# Substitutions in a nanobody directed at the phosphocarrier protein HPr

The nanobody covers a largely helical face of HPr and the adjoining C-terminal tail, a surface of small polar, nonpolar and charged side chains. All structures and outcomes below are computed, and none has been verified by measurement.

Target sequence: MSEATRTVTVASSSGLHARPASLFVQTVTASGHQVTIAKGDKSVNAASILGLLGLGVNTGDEVVLTVSGDDAETTADSLVEFLTTDHDVA

Starting nanobody: QVQLQESGGGLVQAGGSLRLSCAVSGSIFSRSTMGWYRQAPGKQREFVASIFIHGVARYRDSVKGRFTISRDNAKNTVYLQMNSLKPEDTAVYYCNARVRDSSGRYGFYDYWGQGTQVTVSS

Numbering is sequential along each chain and follows no antibody scheme. Substitutions are always in the binder, and each mutant is built on the reference, the best design up to that point.

## H54W/R100S

The H54W/R100S mutant is predicted to bind far more weakly than the reference. In CDR2, His54 lies against target Ala30 and Ser31 and hydrogen-bonds to Thr75, while Arg100 in CDR3 forms a salt bridge with target Asp77. The mutant has no reliable placement, and either the bulkier ring or the lost charge could be responsible.

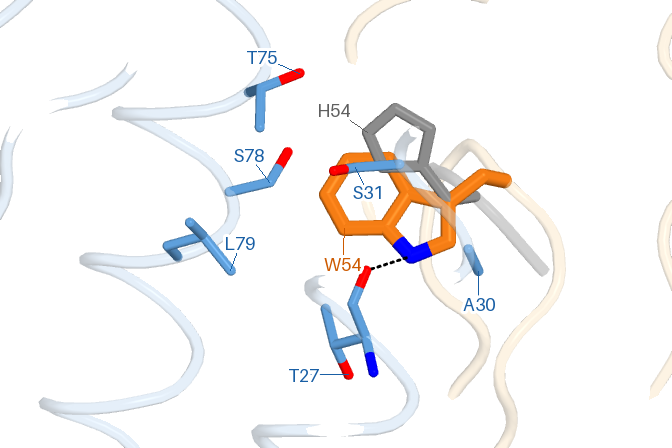
H54W near target Thr27, Ala30, Ser31 and Thr75, with the old side chain gray, the new one orange and target residues blue. Here and below, any dashes link polar atoms that lie close in one sampled model; some don't hold up in repeat predictions, and the text doesn't count them.

## R31T

Applied to the reference, R31T is binding-neutral in the model and is not adopted. Arginine and threonine at this CDR1 position both merely graze target Thr74, suggesting that the charge contributes little.

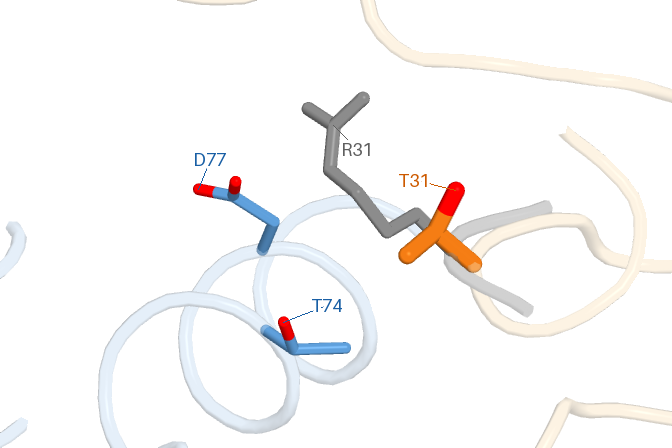
R31T near target Thr74 and Asp77.

## R31K/I53F

R31K/I53F makes the predicted interaction much weaker. Ile53 in CDR2 rests on target Thr74 and Ser78, and the mutant cannot be positioned with confidence. Lysine is a conservative change at a marginal contact, so crowding by phenylalanine is the likelier cause, though it is not isolated.

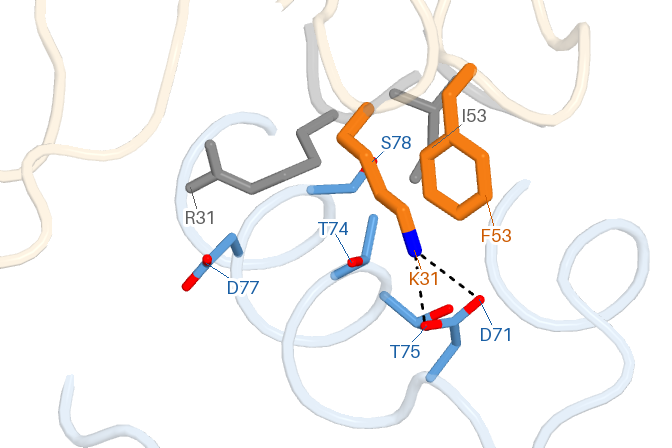
R31K/I53F near target Thr74, Thr75, Asp77 and Ser78.

## I53N/R100D

Once I53N/R100D is introduced, the nanobody is expected to bind much less tightly. Asparagine makes position 53 polar, and aspartate replaces the partner of target Asp77 with a like charge. Either could explain why no dependable pose emerges.

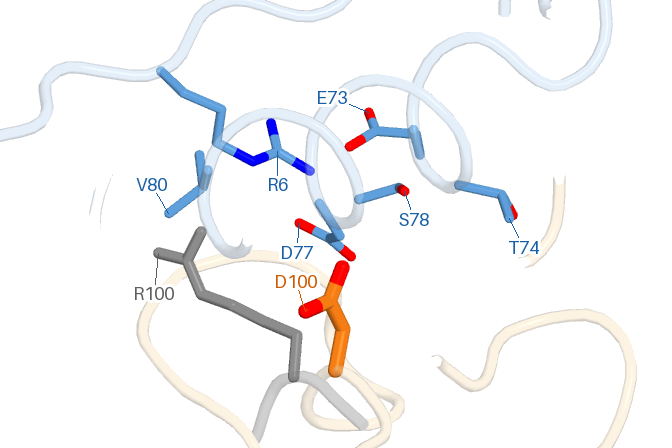
R100D near target Arg6, Asp77 and Val80, with the mutant overlaid on the reference pose.

## R98I/R100G

Set against the reference, R98I/R100G has far inferior computed binding. These CDR3 arginines meet target Glu81 and Asp77, respectively. Removing both plausibly leaves that acidic patch without a complement, and the binder's orientation becomes uncertain.

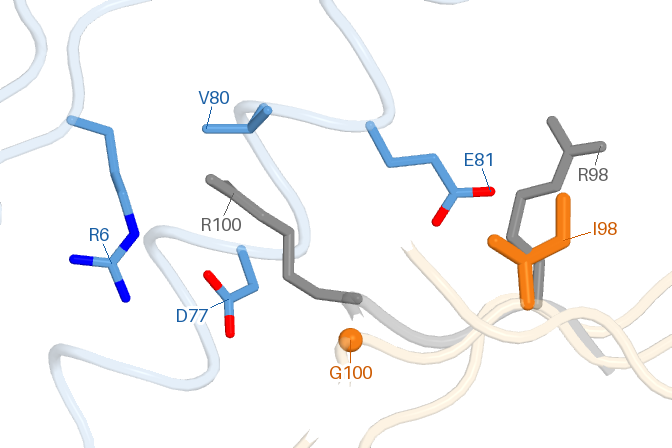
R98I/R100G near target Asp77, Val80 and Glu81, with the mutant overlaid on the reference pose.

## R31H/R98G

R31H/R98G disfavors binding in the model. Glycine removes the side chain that lies against target Glu81, and no convincing complex is obtained. Since position 31 accepts threonine, the loss of Arg98 is the main suspect, although histidine may contribute.

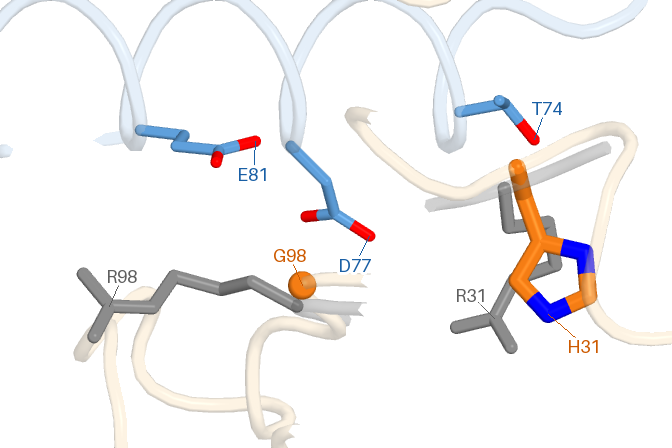
R31H/R98G near target Thr74, Asp77 and Glu81.

## F108I

F108I makes the predicted interaction stronger, and this mutant becomes the reference. Phe108 in CDR3 rests on target Val80 and Glu81, whereas isoleucine makes no consistent contact. Binder Thr33 loses its hydrogen bond to Glu81, but Arg98 gains a salt bridge to it, and Arg100 moves away from the like charge of target Arg6. Binder Phe52 and Arg58 also reach target His87 and Thr85, respectively. The smaller side chain may let its neighbors settle more favorably.

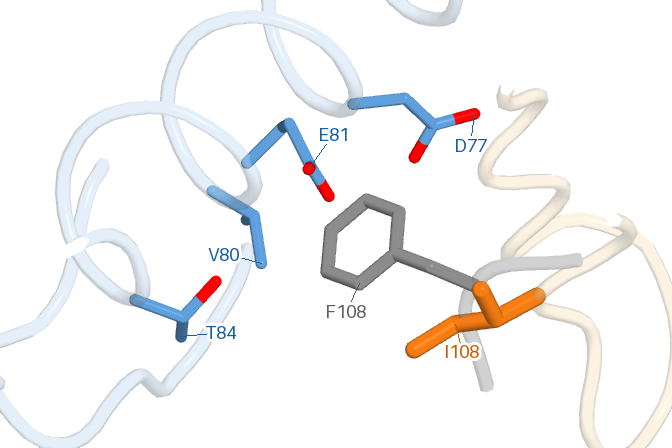
F108I near target Val80, Glu81 and Thr84.

## H54F/R58I

With H54F/R58I, the nanobody is predicted to be neither a tighter nor a weaker binder, and the reference stands. Phenylalanine extends the contacts of position 54 from target Ala30 and Ser31 to Thr27 and Thr75. Ile58, also in CDR2, keeps target His87 but loses Thr85, so gain and loss may cancel.

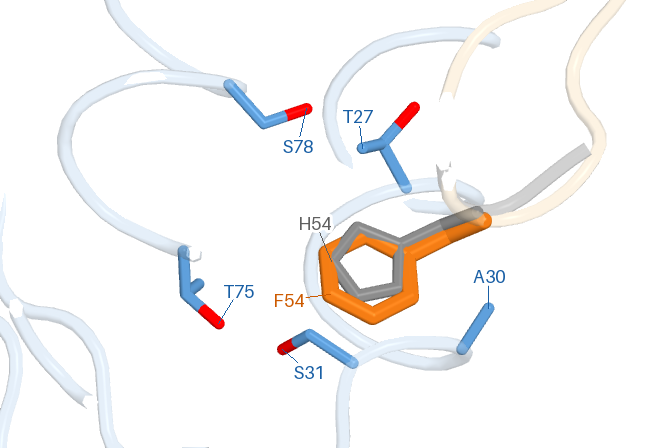
H54F near target Thr27, Ala30, Ser31 and Thr75.

## I53Y/H54Q

The modelled binding of I53Y/H54Q is far inferior to that of the reference. Tyrosine adds bulk beside target Thr74 and Ser78, while glutamine removes the ring against Ala30 and Ser31. No pose is well supported, and the two effects cannot be separated.

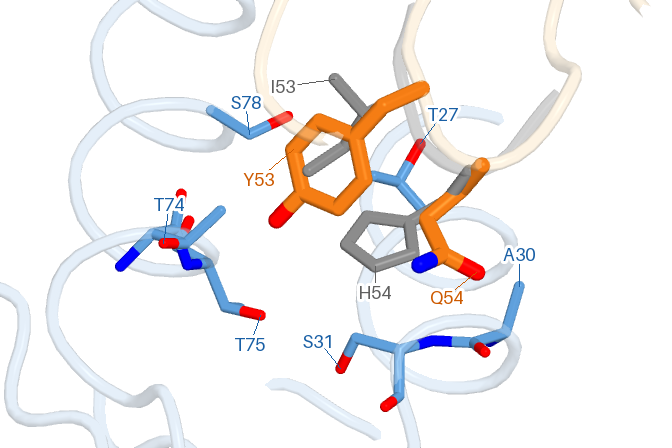
I53Y/H54Q near target Ala30, Ser31, Thr74 and Ser78, with the mutant overlaid on the reference pose.

## R100H

R100H strongly disfavors predicted binding. In the current reference, Arg100 lies along target Asp77 and Val80, forms a salt bridge with Glu81 and hydrogen-bonds to Thr84. Histidine, shorter and mostly uncharged, leaves the complex ill-defined. This single substitution suggests that the site needs arginine's reach, charge or both.

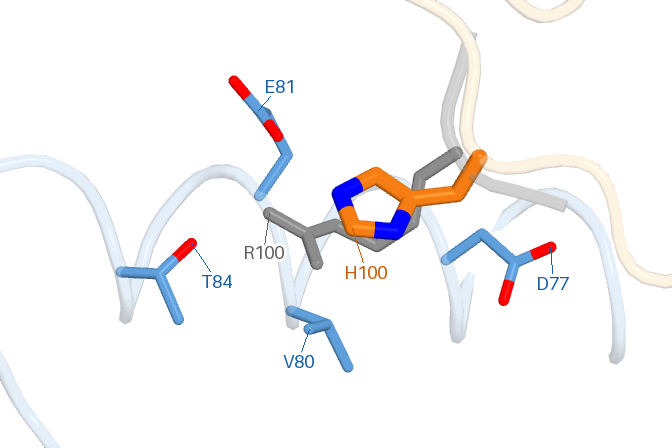
R100H near target Asp77, Val80, Glu81 and Thr84, with the mutant overlaid on the reference pose.

## I53S/I108F

Relative to the reference, I53S/I108F makes the computed interaction much weaker, with no reliable pose. Serine offers little of the nonpolar surface that Ile53 presents to target Thr74 and Ser78, and Phe108 reverses an earlier gain. Both probably contribute.

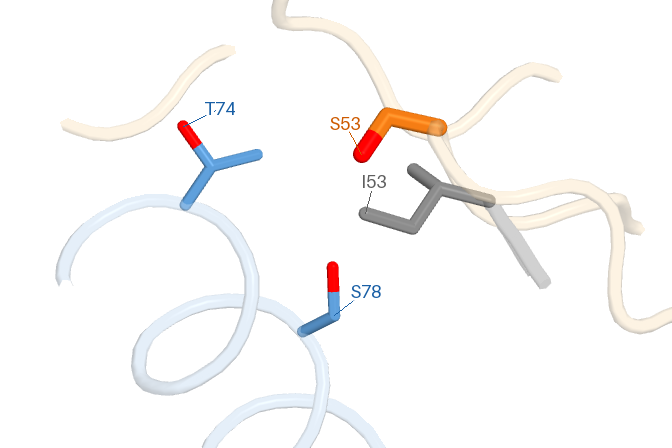
I53S near target Thr74 and Ser78.

## H54F/A57L

Once H54F/A57L is introduced, the nanobody becomes a tighter binder in the model, and both substitutions are carried forward. Phe54 adds target Thr27, Thr75 and Ser78 to the contacts with Ala30 and Ser31. Neither residue at CDR2 position 57 touches the target consistently. Binder Val56 gains target Phe82, and framework Lys64 is no longer near the like-charged target Arg19. Broader packing by the ring is a plausible explanation, but Leu57 may help indirectly.

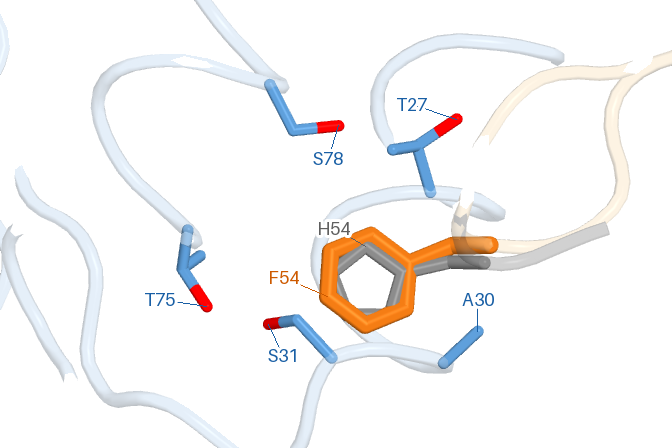
H54F near target Thr27, Ala30, Ser31, Thr75 and Ser78.

## R31N/Y59W

The R31N/Y59W mutant is predicted to bind far less well and lacks a settled orientation. Arg31 now rests on target Thr74, while Tyr59 in CDR2 only brushes target Ala90. These modest contacts do not explain so large an effect.

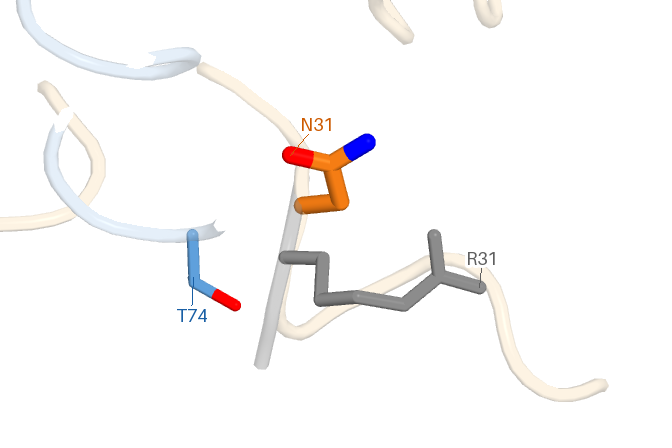
R31N near target Thr74.

## F54N

F54N strongly disfavors binding in the model, leaving no credible pose. A small polar amide presumably cannot replace the broad face that phenylalanine presents to target Thr27, Ala30, Ser31, Thr75 and Ser78.

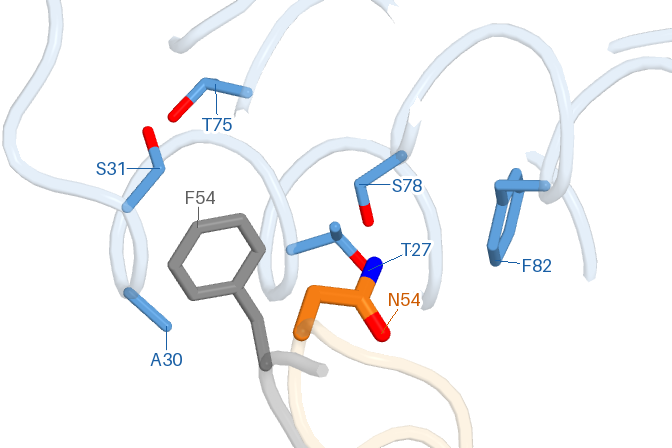
F54N near target Thr27, Ala30, Ser31 and Thr75, with the mutant overlaid on the reference pose.

## F52N/R58E

F52N/R58E makes the predicted interaction stronger and yields the new reference, with a shifted pose. In CDR2, Phe52 lies against target Glu81, Phe82, Thr85 and His87, whereas Asn52 hydrogen-bonds to Thr27. Arg58 contacts target Thr85, His87 and the Val89 backbone; Glu58 instead forms a salt bridge with Arg19, rests on Leu23 and hydrogen-bonds to His87.

Binder Thr33 and Arg98 gain hydrogen bonds to target Glu81 and Thr85, respectively, while Phe54 loses Ser78. The new polar pairings appear to outweigh the lost packing, but neither substitution can be credited alone.

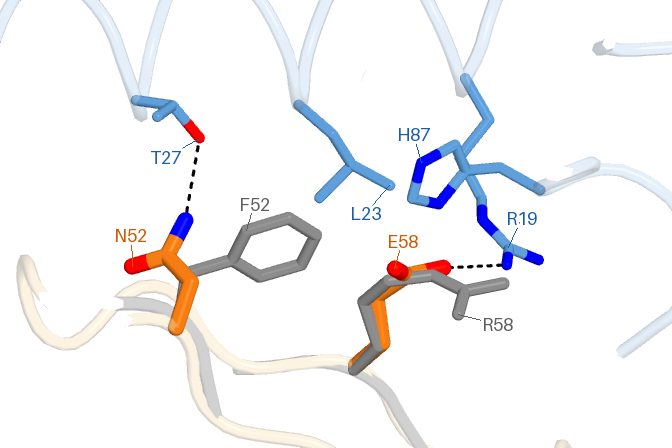
F52N/R58E near target Arg19, Leu23, Thr27 and His87, with the previous binder overlaid on the new pose.

## F54H/E58R

With F54H/E58R, the nanobody is expected to be a much weaker binder, and its placement is uncertain. Histidine is smaller and more polar than Phe54, and Arg58 would face target Arg19 with a like charge. Both residues occur in earlier references, so their suitability probably depends on Asn52 and the shifted pose.

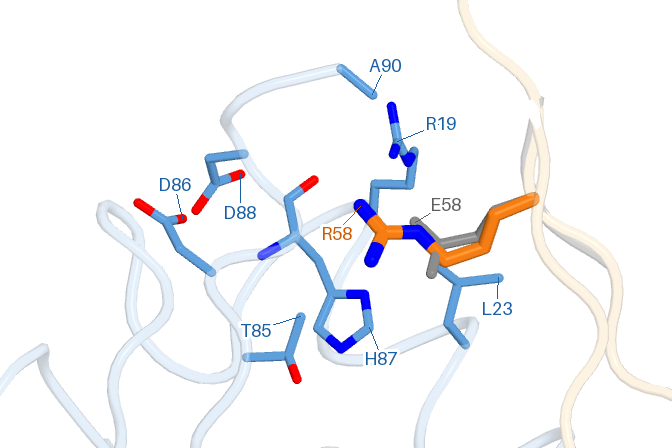
E58R near target Arg19, Leu23 and His87, with the mutant overlaid on the reference pose.

## F54L/S102N

Set against the reference, F54L/S102N has far inferior predicted binding. Leu54 keeps target Thr27 and Ser31 but loses Ala30 and Thr75. In CDR3, Ser102 hydrogen-bonds to target Asp77, whereas asparagine finds no steady partner. Either loss may matter.

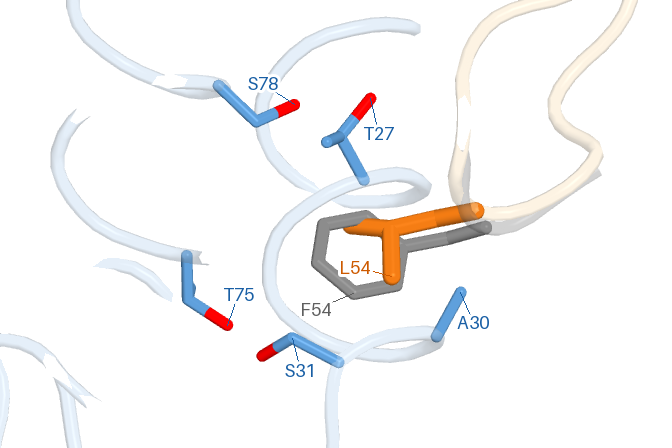
F54L near target Thr27, Ala30, Ser31 and Thr75.

## The resulting design

The best design carries F52N/H54F/A57L/R58E/F108I. It is predicted to bind far better than the starting nanobody, although its interface is modelled with only moderate confidence.

Final nanobody: QVQLQESGGGLVQAGGSLRLSCAVSGSIFSRSTMGWYRQAPGKQREFVASINIFGVLEYRDSVKGRFTISRDNAKNTVYLQMNSLKPEDTAVYYCNARVRDSSGRYGIYDYWGQGTQVTVSS

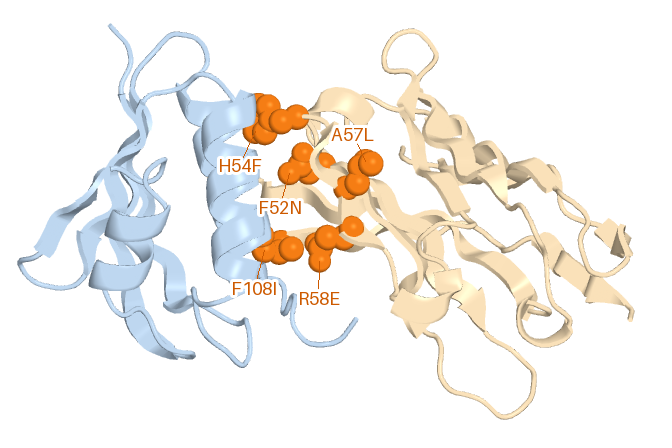
The final complex, with the target pale blue, the binder pale orange and side chains that differ from the start as orange spheres.

## What the predictions favor

Against the target's acidic helix, the predictions favor long cationic side chains: binder Arg98 pairs with Glu81 and Arg100 with Asp77, supported by hydrogen bonds from Thr33 and Ser102. At neighboring position 108, isoleucine is preferred to phenylalanine.

Between the helices, they favor phenylalanine at binder position 54, covering target Thr27, Ala30, Ser31 and Thr75, flanked by the aliphatic Ile53 and Val56. Toward target Arg19 and His87, they favor an acidic Glu58, accompanied by Asn52 bonding to target Thr27.

The changes to avoid are histidine at position 100, asparagine at 54 and, with Asn52 present, a joint return to His54 and Arg58. Replacing Arg98 or Ile53 also appears unfavorable, though the evidence comes only from double mutants.